# Changing a minibinder against YtxJ

The target was the bacillithiol system redox-active protein YtxJ from a Candidatus Parcubacteria bacterium, or possibly one domain of it: MLIVFKHSKTCPVSMAAKERLSAVDYLLPDIYELIVQESGELSQLIAQELELKHESPQVLVIHQGKLVYDQDHDKIRGDELVDFVKNLQRENK

The starting design was a 94-residue minibinder: GNERTFRFGDLVFRVEVDGVEIVGELFPISENMFAVGFKFPADASDAELEKAFEEIREQAEEFAKENGLKVHVEPFRKNHPMLLVFRRPRESDQ

In silico complex, binder last:
Amino acid sequence: MLIVFKHSKTCPVSMAAKERLSAVDYLLPDIYELIVQESGELSQLIAQELELKHESPQVLVIHQGKLVYDQDHDKIRGDELVDFVKNLQRENK
Amino acid sequence: GNERTFRFGDLVFRVEVDGVEIVGELFPISENMFAVGFKFPADASDAELEKAFEEIREQAEEFAKENGLKVHVEPFRKNHPMLLVFRRPRESDQ
Repeated sequence: MLIVFKHSKTCPVSMAAKERLSAVDYLLPDIYELIVQESGELSQLIAQELELKHESPQVLVIHQGKLVYDQDHDKIRGDELVDFVKNLQRENK
Repeated sequence: GNERTFRFGDLVFRVEVDGVEIVGELFPISENMFAVGFKFPADASDAELEKAFEEIREQAEEFAKENGLKVHVEPFRKNHPMLLVFRRPRESDQ
């Protein structure tokens, strides 16, 4: 599975979300961070391909070519993401 | 679905950093898009990391050219996983 976190380096909401994810990242596969100031075109191309509204901050989980989880802004919760990923790993192991 | 979207054989993106082989991990995104992710050693020298990044970029660009794909290479950031994204061309690609 691919975990992508879209991050804005200058946005306090995005920095707070990053901190919440960092608190649980040891329980997760590697998180691939896209900085929207640097990779805005790529971030929008991924959103278009997945038919997802582009947000920052935003966390995505992509599994076997399909978007299976997304949350943005204050809805980004570390415990929720960990629970989702654990359940997904259990079903596919 | 029954996707065979990015079955380009078993081509693997590889580099060596401080005597350790780093192998890219393949992530299907959709029928038209996939990513390759790399995680580098945290204590690797800047020179080795920059050389590895350039080698990966060259491999990615060659693979894209050989397969008629577009590739997006994320900027190098020390201590961060690196992501490459390959996609099928779109009509808007000029």

The binder's strands lay against a largely hydrophobic site, formed by target L2, Y32, L34 and I62 on strands and L42, L45, I46 and L50 on helices. Around it stood the target's acidic D30, E33 and E49.

All structures were computed, and each outcome was inferred from how a modelled interface was rated, with nothing measured. Each mutant was compared with the template, the best design up to that point. Residues belong to the binder unless marked as the target's.

## P81I

P81I left predicted binding about the same. Isoleucine rested on target Y32 in strand 6, as proline had, so the larger side chain found no new partner. Elsewhere, F76 reached target E33, while R77 lost its salt bridge to that residue and its contact with target I35. The starting design remained the template.

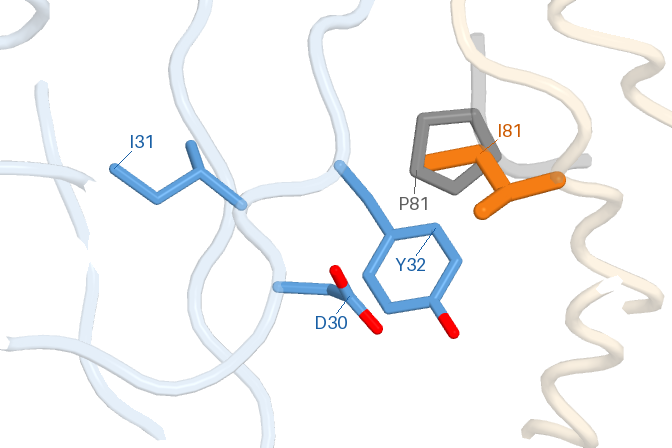
P81I beside target D30, I31 and Y32, with the old side chain gray, the new one orange and target residues blue. Only one of the repeated predictions is pictured each time, with dashes for its possible hydrogen bonds; the text counts only contacts that most of the models share.

## E74V

E74V was predicted to improve binding. The glutamate in strand 5 had hydrogen-bonded to target S39 while lying against target L34 and L42. Valine kept only the L34 contact. Holding a charge beside leucines probably cost more than the hydrogen bond repaid, whereas valine is easy to bury and suits a strand. This mutant became the template.

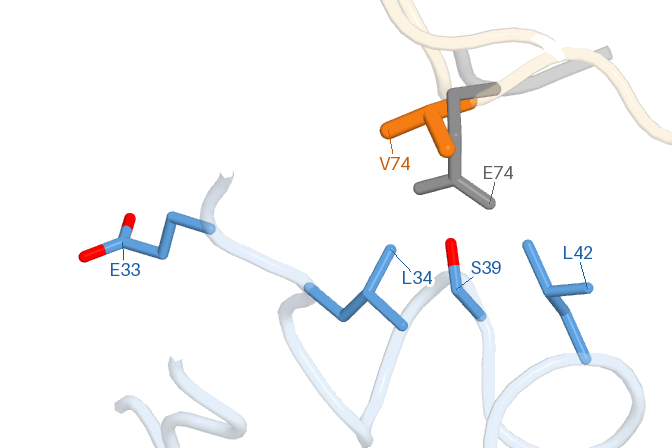
E74V with target E33, L34, S39 and L42.

## F27L, F38E and L83Q

With F27L, F38E and L83Q, the modelled interface deteriorated. In strand 3, L27 still met target L2 and Y32 but no longer reached target M1. F38 had grazed target Y32 and L83 had packed against it, and neither polar replacement held a steady contact. The backbone hydrogen bond from P28 to target G65 also vanished. Thinner hydrophobic cover may have outweighed gains such as a salt bridge from R77 to target E38. The changes were dropped.

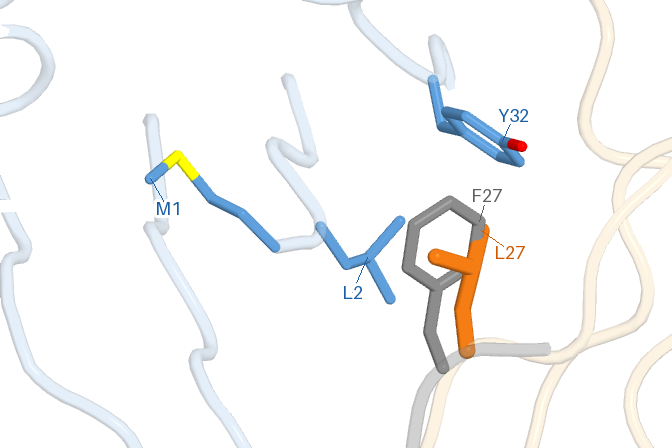
F27L with target M1, L2 and Y32.

## F38Y, V74N and R87K

F38Y, V74N and R87K together were expected to reduce affinity sharply. Y38 skimmed target Y32 much as phenylalanine had. However, N74 gave up firm packing on target L34, and K87 only brushed target L45, where arginine had rested. Hydrogen bonds to target Q48 and E49 were lost too. A polar amide beside leucines was a plausible liability, though it was not tested alone. The template stayed.

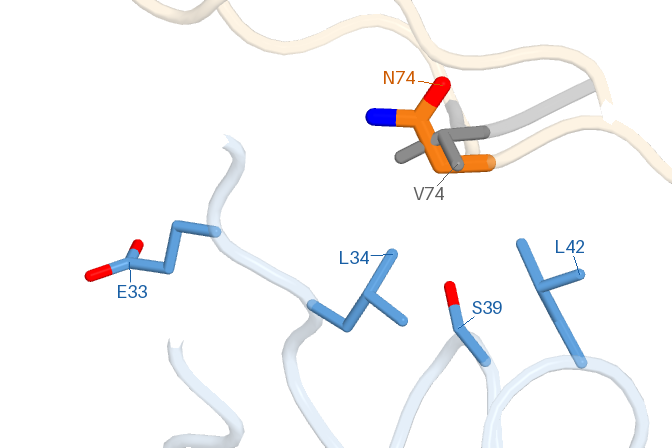
V74N with target E33, L34, S39 and L42.

## S30V, R77S and L83M

The modelled interaction got weaker with S30V, R77S and L83M. V30 still touched target E49 but lacked the hydroxyl that had hydrogen-bonded to it, and N32 lost its bond to the same glutamate. The short S77 let go of target E33 and I35, although H80 picked up E33. M83 stayed on target Y32. The lost polar pairings may explain the result, and the mutant was set aside.

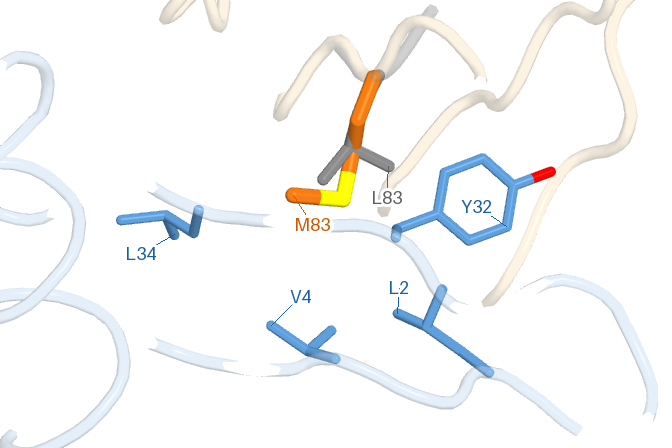
L83M with target L2, V4, Y32 and L34.

## M82R, L83V and V85I

M82R, L83V and V85I, all in strand 6, were predicted to impair binding severely. Position 82 still barely reached target Y32, V83 packed on that ring, and I85 kept the contact with target L42. These nearly unchanged contacts did not explain so large a decline. None of the changes was kept.

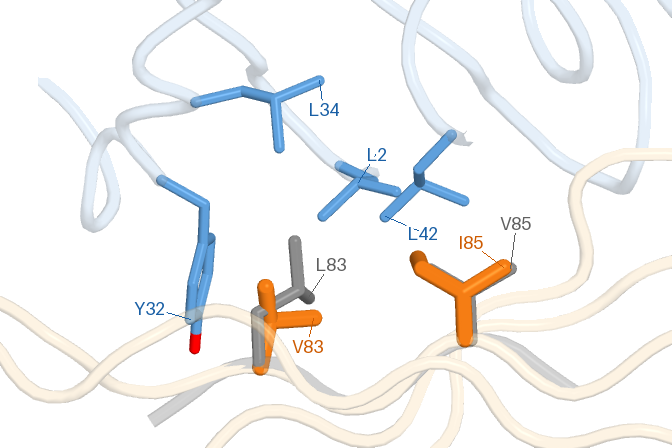
L83V and V85I with target L2, Y32, L34 and L42.

## K78E

K78E was predicted to weaken binding. Neither lysine nor glutamate at this loop position held a steady target contact. Elsewhere, P81 gained contact with target D30, and R90 with target L45, which offered no explanation. Reversing a charge near an acidic surface might have been unfavorable at a distance. The template retained its lysine.

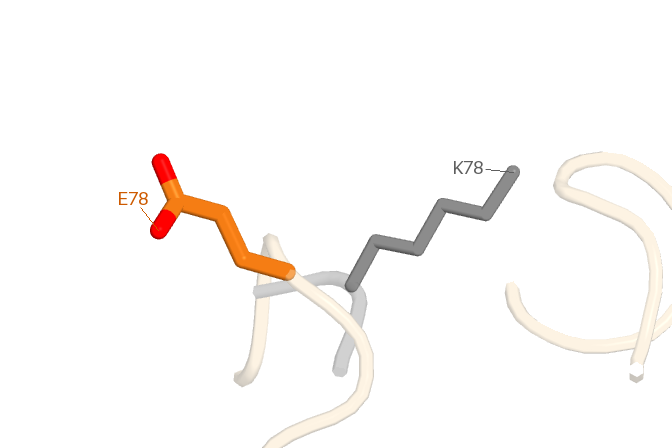
K78E, with no target residue near enough to be drawn.

## I29M, N32S and R77S

Combining I29M, N32S and R77S made the modelled interface worse. I29 had fitted against target L2, L50 and I62 from strand 3, and the more flexible methionine traded L50 for target I46. S32 lost the asparagine's hydrogen bond to target E49, and S77 again lacked a partner. M33 and H72 also slipped off target L45, suggesting a looser fit along the helix. The mutant was discarded.

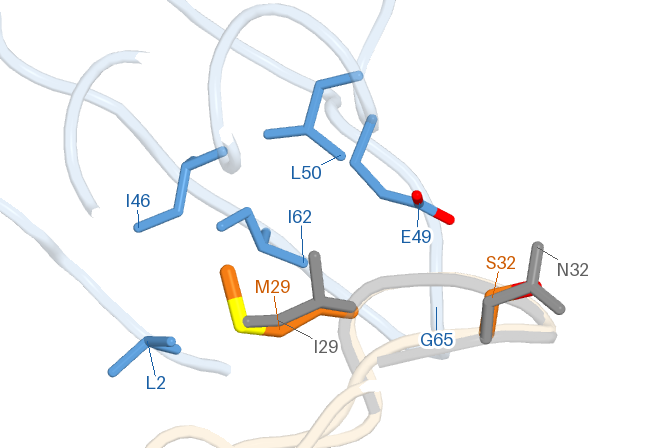
I29M and N32S with target L2, I46, E49, L50, I62 and G65.

## F27H

F27H made no clear difference to expected affinity. Phenylalanine had covered target M1, L2 and Y32. Histidine packed only on L2 but hydrogen-bonded to the backbone of M1, so a polar ring apparently made up for the lost packing. The template kept F27.

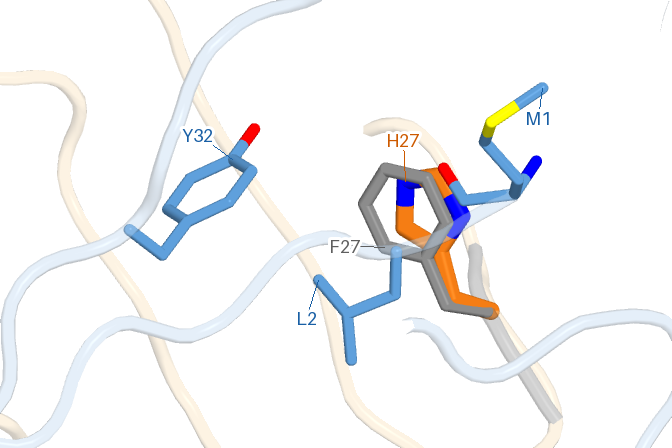
F27H with target M1, L2 and Y32.

## M33K, P75L and L83I

The modelled interface deteriorated drastically with M33K, P75L and L83I. The binder could no longer be placed reliably, so the new contacts were unknown. M33 in strand 4 had lain against target L45, I46 and E49, P75 had grazed target E38 and S39, and L83 had rested on target Y32. A lysine could have been costly against the hydrophobic helix face, but the other changes might also have contributed. None was carried forward.

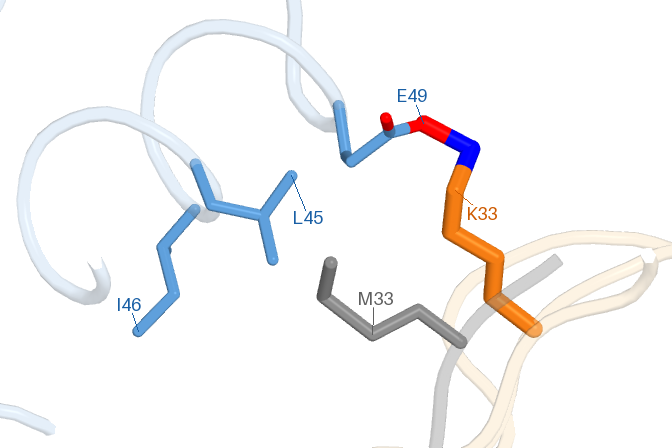
M33K with target L45, I46 and E49.

## D18E, V23R and P81K

D18E, V23R and P81K were expected to enhance affinity. Positions 18 and 23 had no steady target contact before or after. K81 exchanged proline's packing on target Y32 for a salt bridge with target D30 and a hydrogen bond to the backbone of target I31. F76 settled against target Y32 and E33, while R77 lost its contacts.

Lysine's reach and charge, which isoleucine had lacked here, offered the likeliest explanation, though its effect was not isolated. All three changes entered the template.

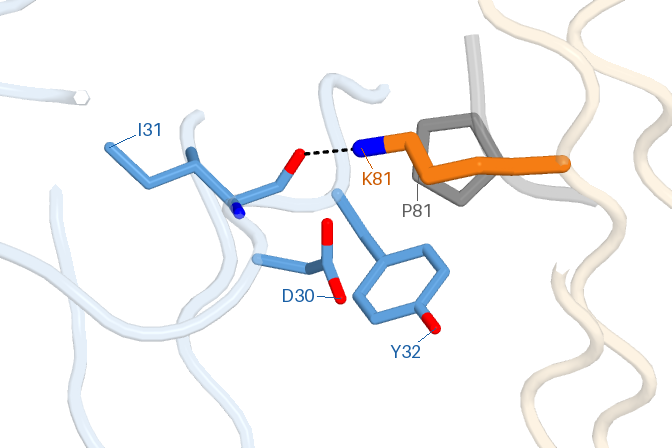
P81K with target D30, I31 and Y32.

## F38M, V74A and L83E

F38M, V74A and L83E were predicted to weaken binding greatly. M38 lost the faint contact with target Y32, and A74 was too short to reach target L34. E83 still lay on target Y32 but brought a charge to a spot that leucine had filled, and F76 left that ring. Together, the changes probably eroded the hydrophobic center of the interface. The template was unchanged.

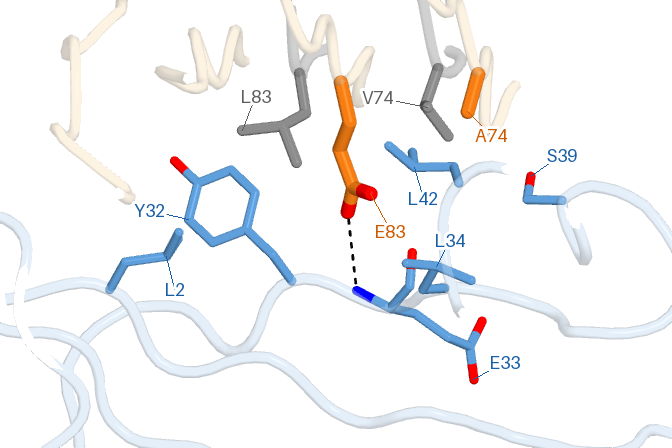
L83E and V74A with target L2, Y32, L34 and L42.

## V74L, K81R and R90D

The modelled interaction held about level with V74L, K81R and R90D. L74 packed on target L42 in place of L34. R81 preserved the salt bridge with target D30, though not the hydrogen bond to target I31. D90 only grazed target L45, on which arginine had packed, and D93 came near the like-charged target E41. Retaining hydrophobic character at 74 and positive charge at 81 may have sufficed. The template stood.

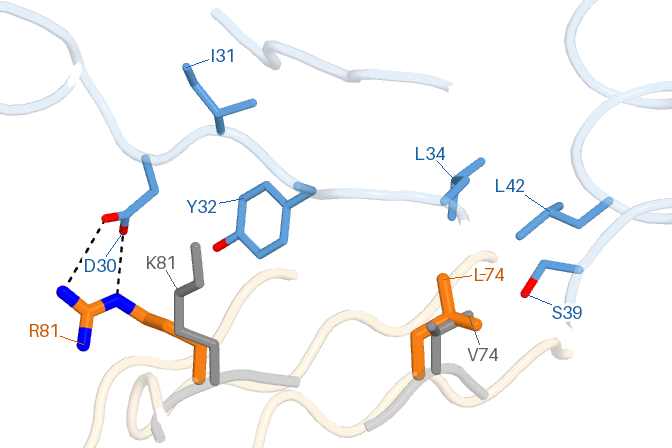
K81R and V74L with target D30, I31, Y32, L34, S39 and L42.

## N2P, F34Y and E58R

Predicted binding hardly moved with N2P, F34Y and E58R. These positions, in a loop, strand 4 and the helix respectively, had no steady contact with the target in either form, which fitted the outcome. The changes were not adopted.

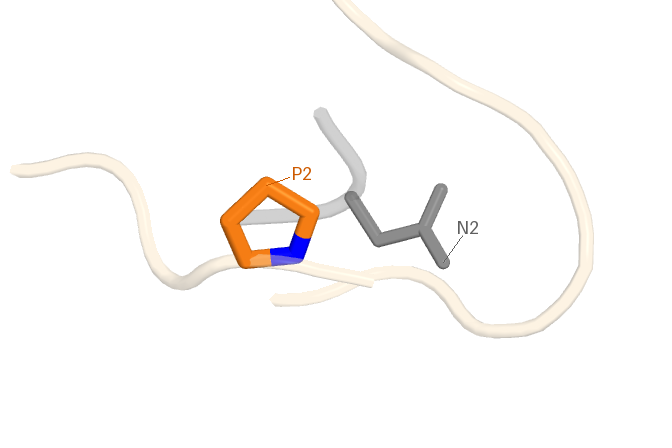
N2P, with no target residue within drawing range.

## N2P, F76I and K78E

With N2P, F76I and K78E, the modelled interaction got stronger. P2 again made no steady contact. In strand 5, I76 kept phenylalanine's packing on target Y32 but released target E33. E78 formed a salt bridge with target K18, despite lying near the like-charged target E33. K81 also gained contact with target Y32, while M33 lost target L45.

K78E alone had been unfavorable in an earlier template, where it found no partner. The altered surroundings, perhaps I76 or K81, may have let it reach the target lysine. This mutant became the template.

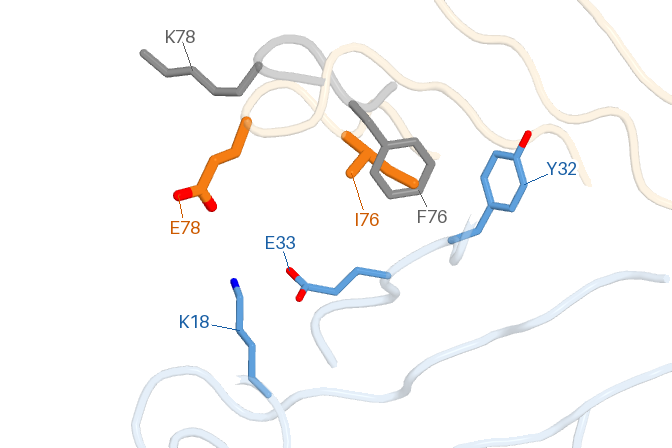
F76I and K78E with target K18, Y32 and E33.

## M33H, F38W and R90L

M33H, F38W and R90L were predicted to impair binding. H33 touched target E49 but lost methionine's packing on target I46. W38, for all its bulk, still only skimmed target Y32. L90 gave up arginine's hydrogen bond to target Q48 and most of its contact with target L45. A poorer grip on the target helix was the likely cause, and the changes were dropped.

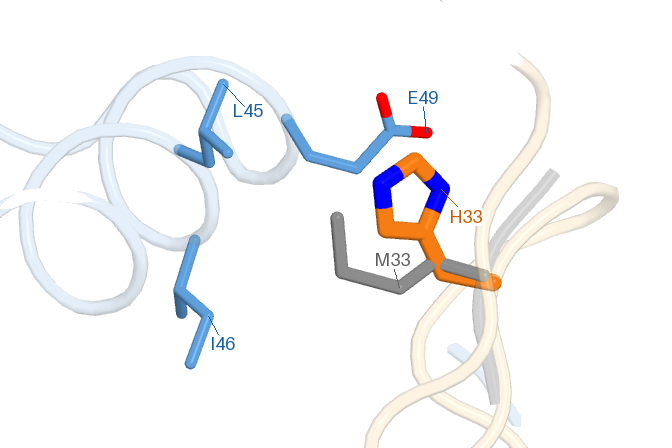
M33H with target L45, I46 and E49.

## The resulting design

The best design carried N2P, D18E, V23R, E74V, F76I, K78E and P81K. It was predicted to bind far better than the starting design, and its interface was modelled with confidence.

Its sequence was: GPERTFRFGDLVFRVEVEGVEIRGELFPISENMFAVGFKFPADASDAELEKAFEEIREQAEEFAKENGLKVHVVPIRENHKMLLVFRRPRESDQ

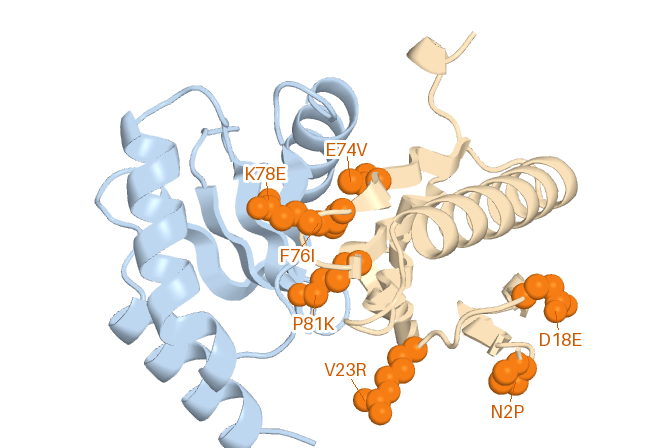
The final complex, with the target pale blue, the binder pale orange and side chains that differ from the start as orange spheres.

## What the predictions favored

The predictions favored a hydrophobic center. I29 met target L2, L50 and I62, M33 met target I46, V74 met target L34, and V85 met target L42. F27, I76 and L83 gathered around target Y32. Valine at 74 was the only gain traced to a single change. Leucine appeared acceptable there, as did histidine at 27.

Around this center, the models favored polar groups with partners in reach. K39 and a long basic side chain at 81 paired with target D30, S30 bonded to target E49, and the backbone of P28 bonded to target G65. R87 and R90 rested on target L45, and R90 also bonded to target Q48. Glutamate at 78 appeared useful only where it reached target K18.

The predictions argued against polar or very small residues at 74, lysine or histidine at 33, and losing the hydrogen bonds to target E49. Every mutant that replaced L83 also fared worse, even with another hydrophobic residue. Most of these cautions came from combined changes, so they were less certain for any one position.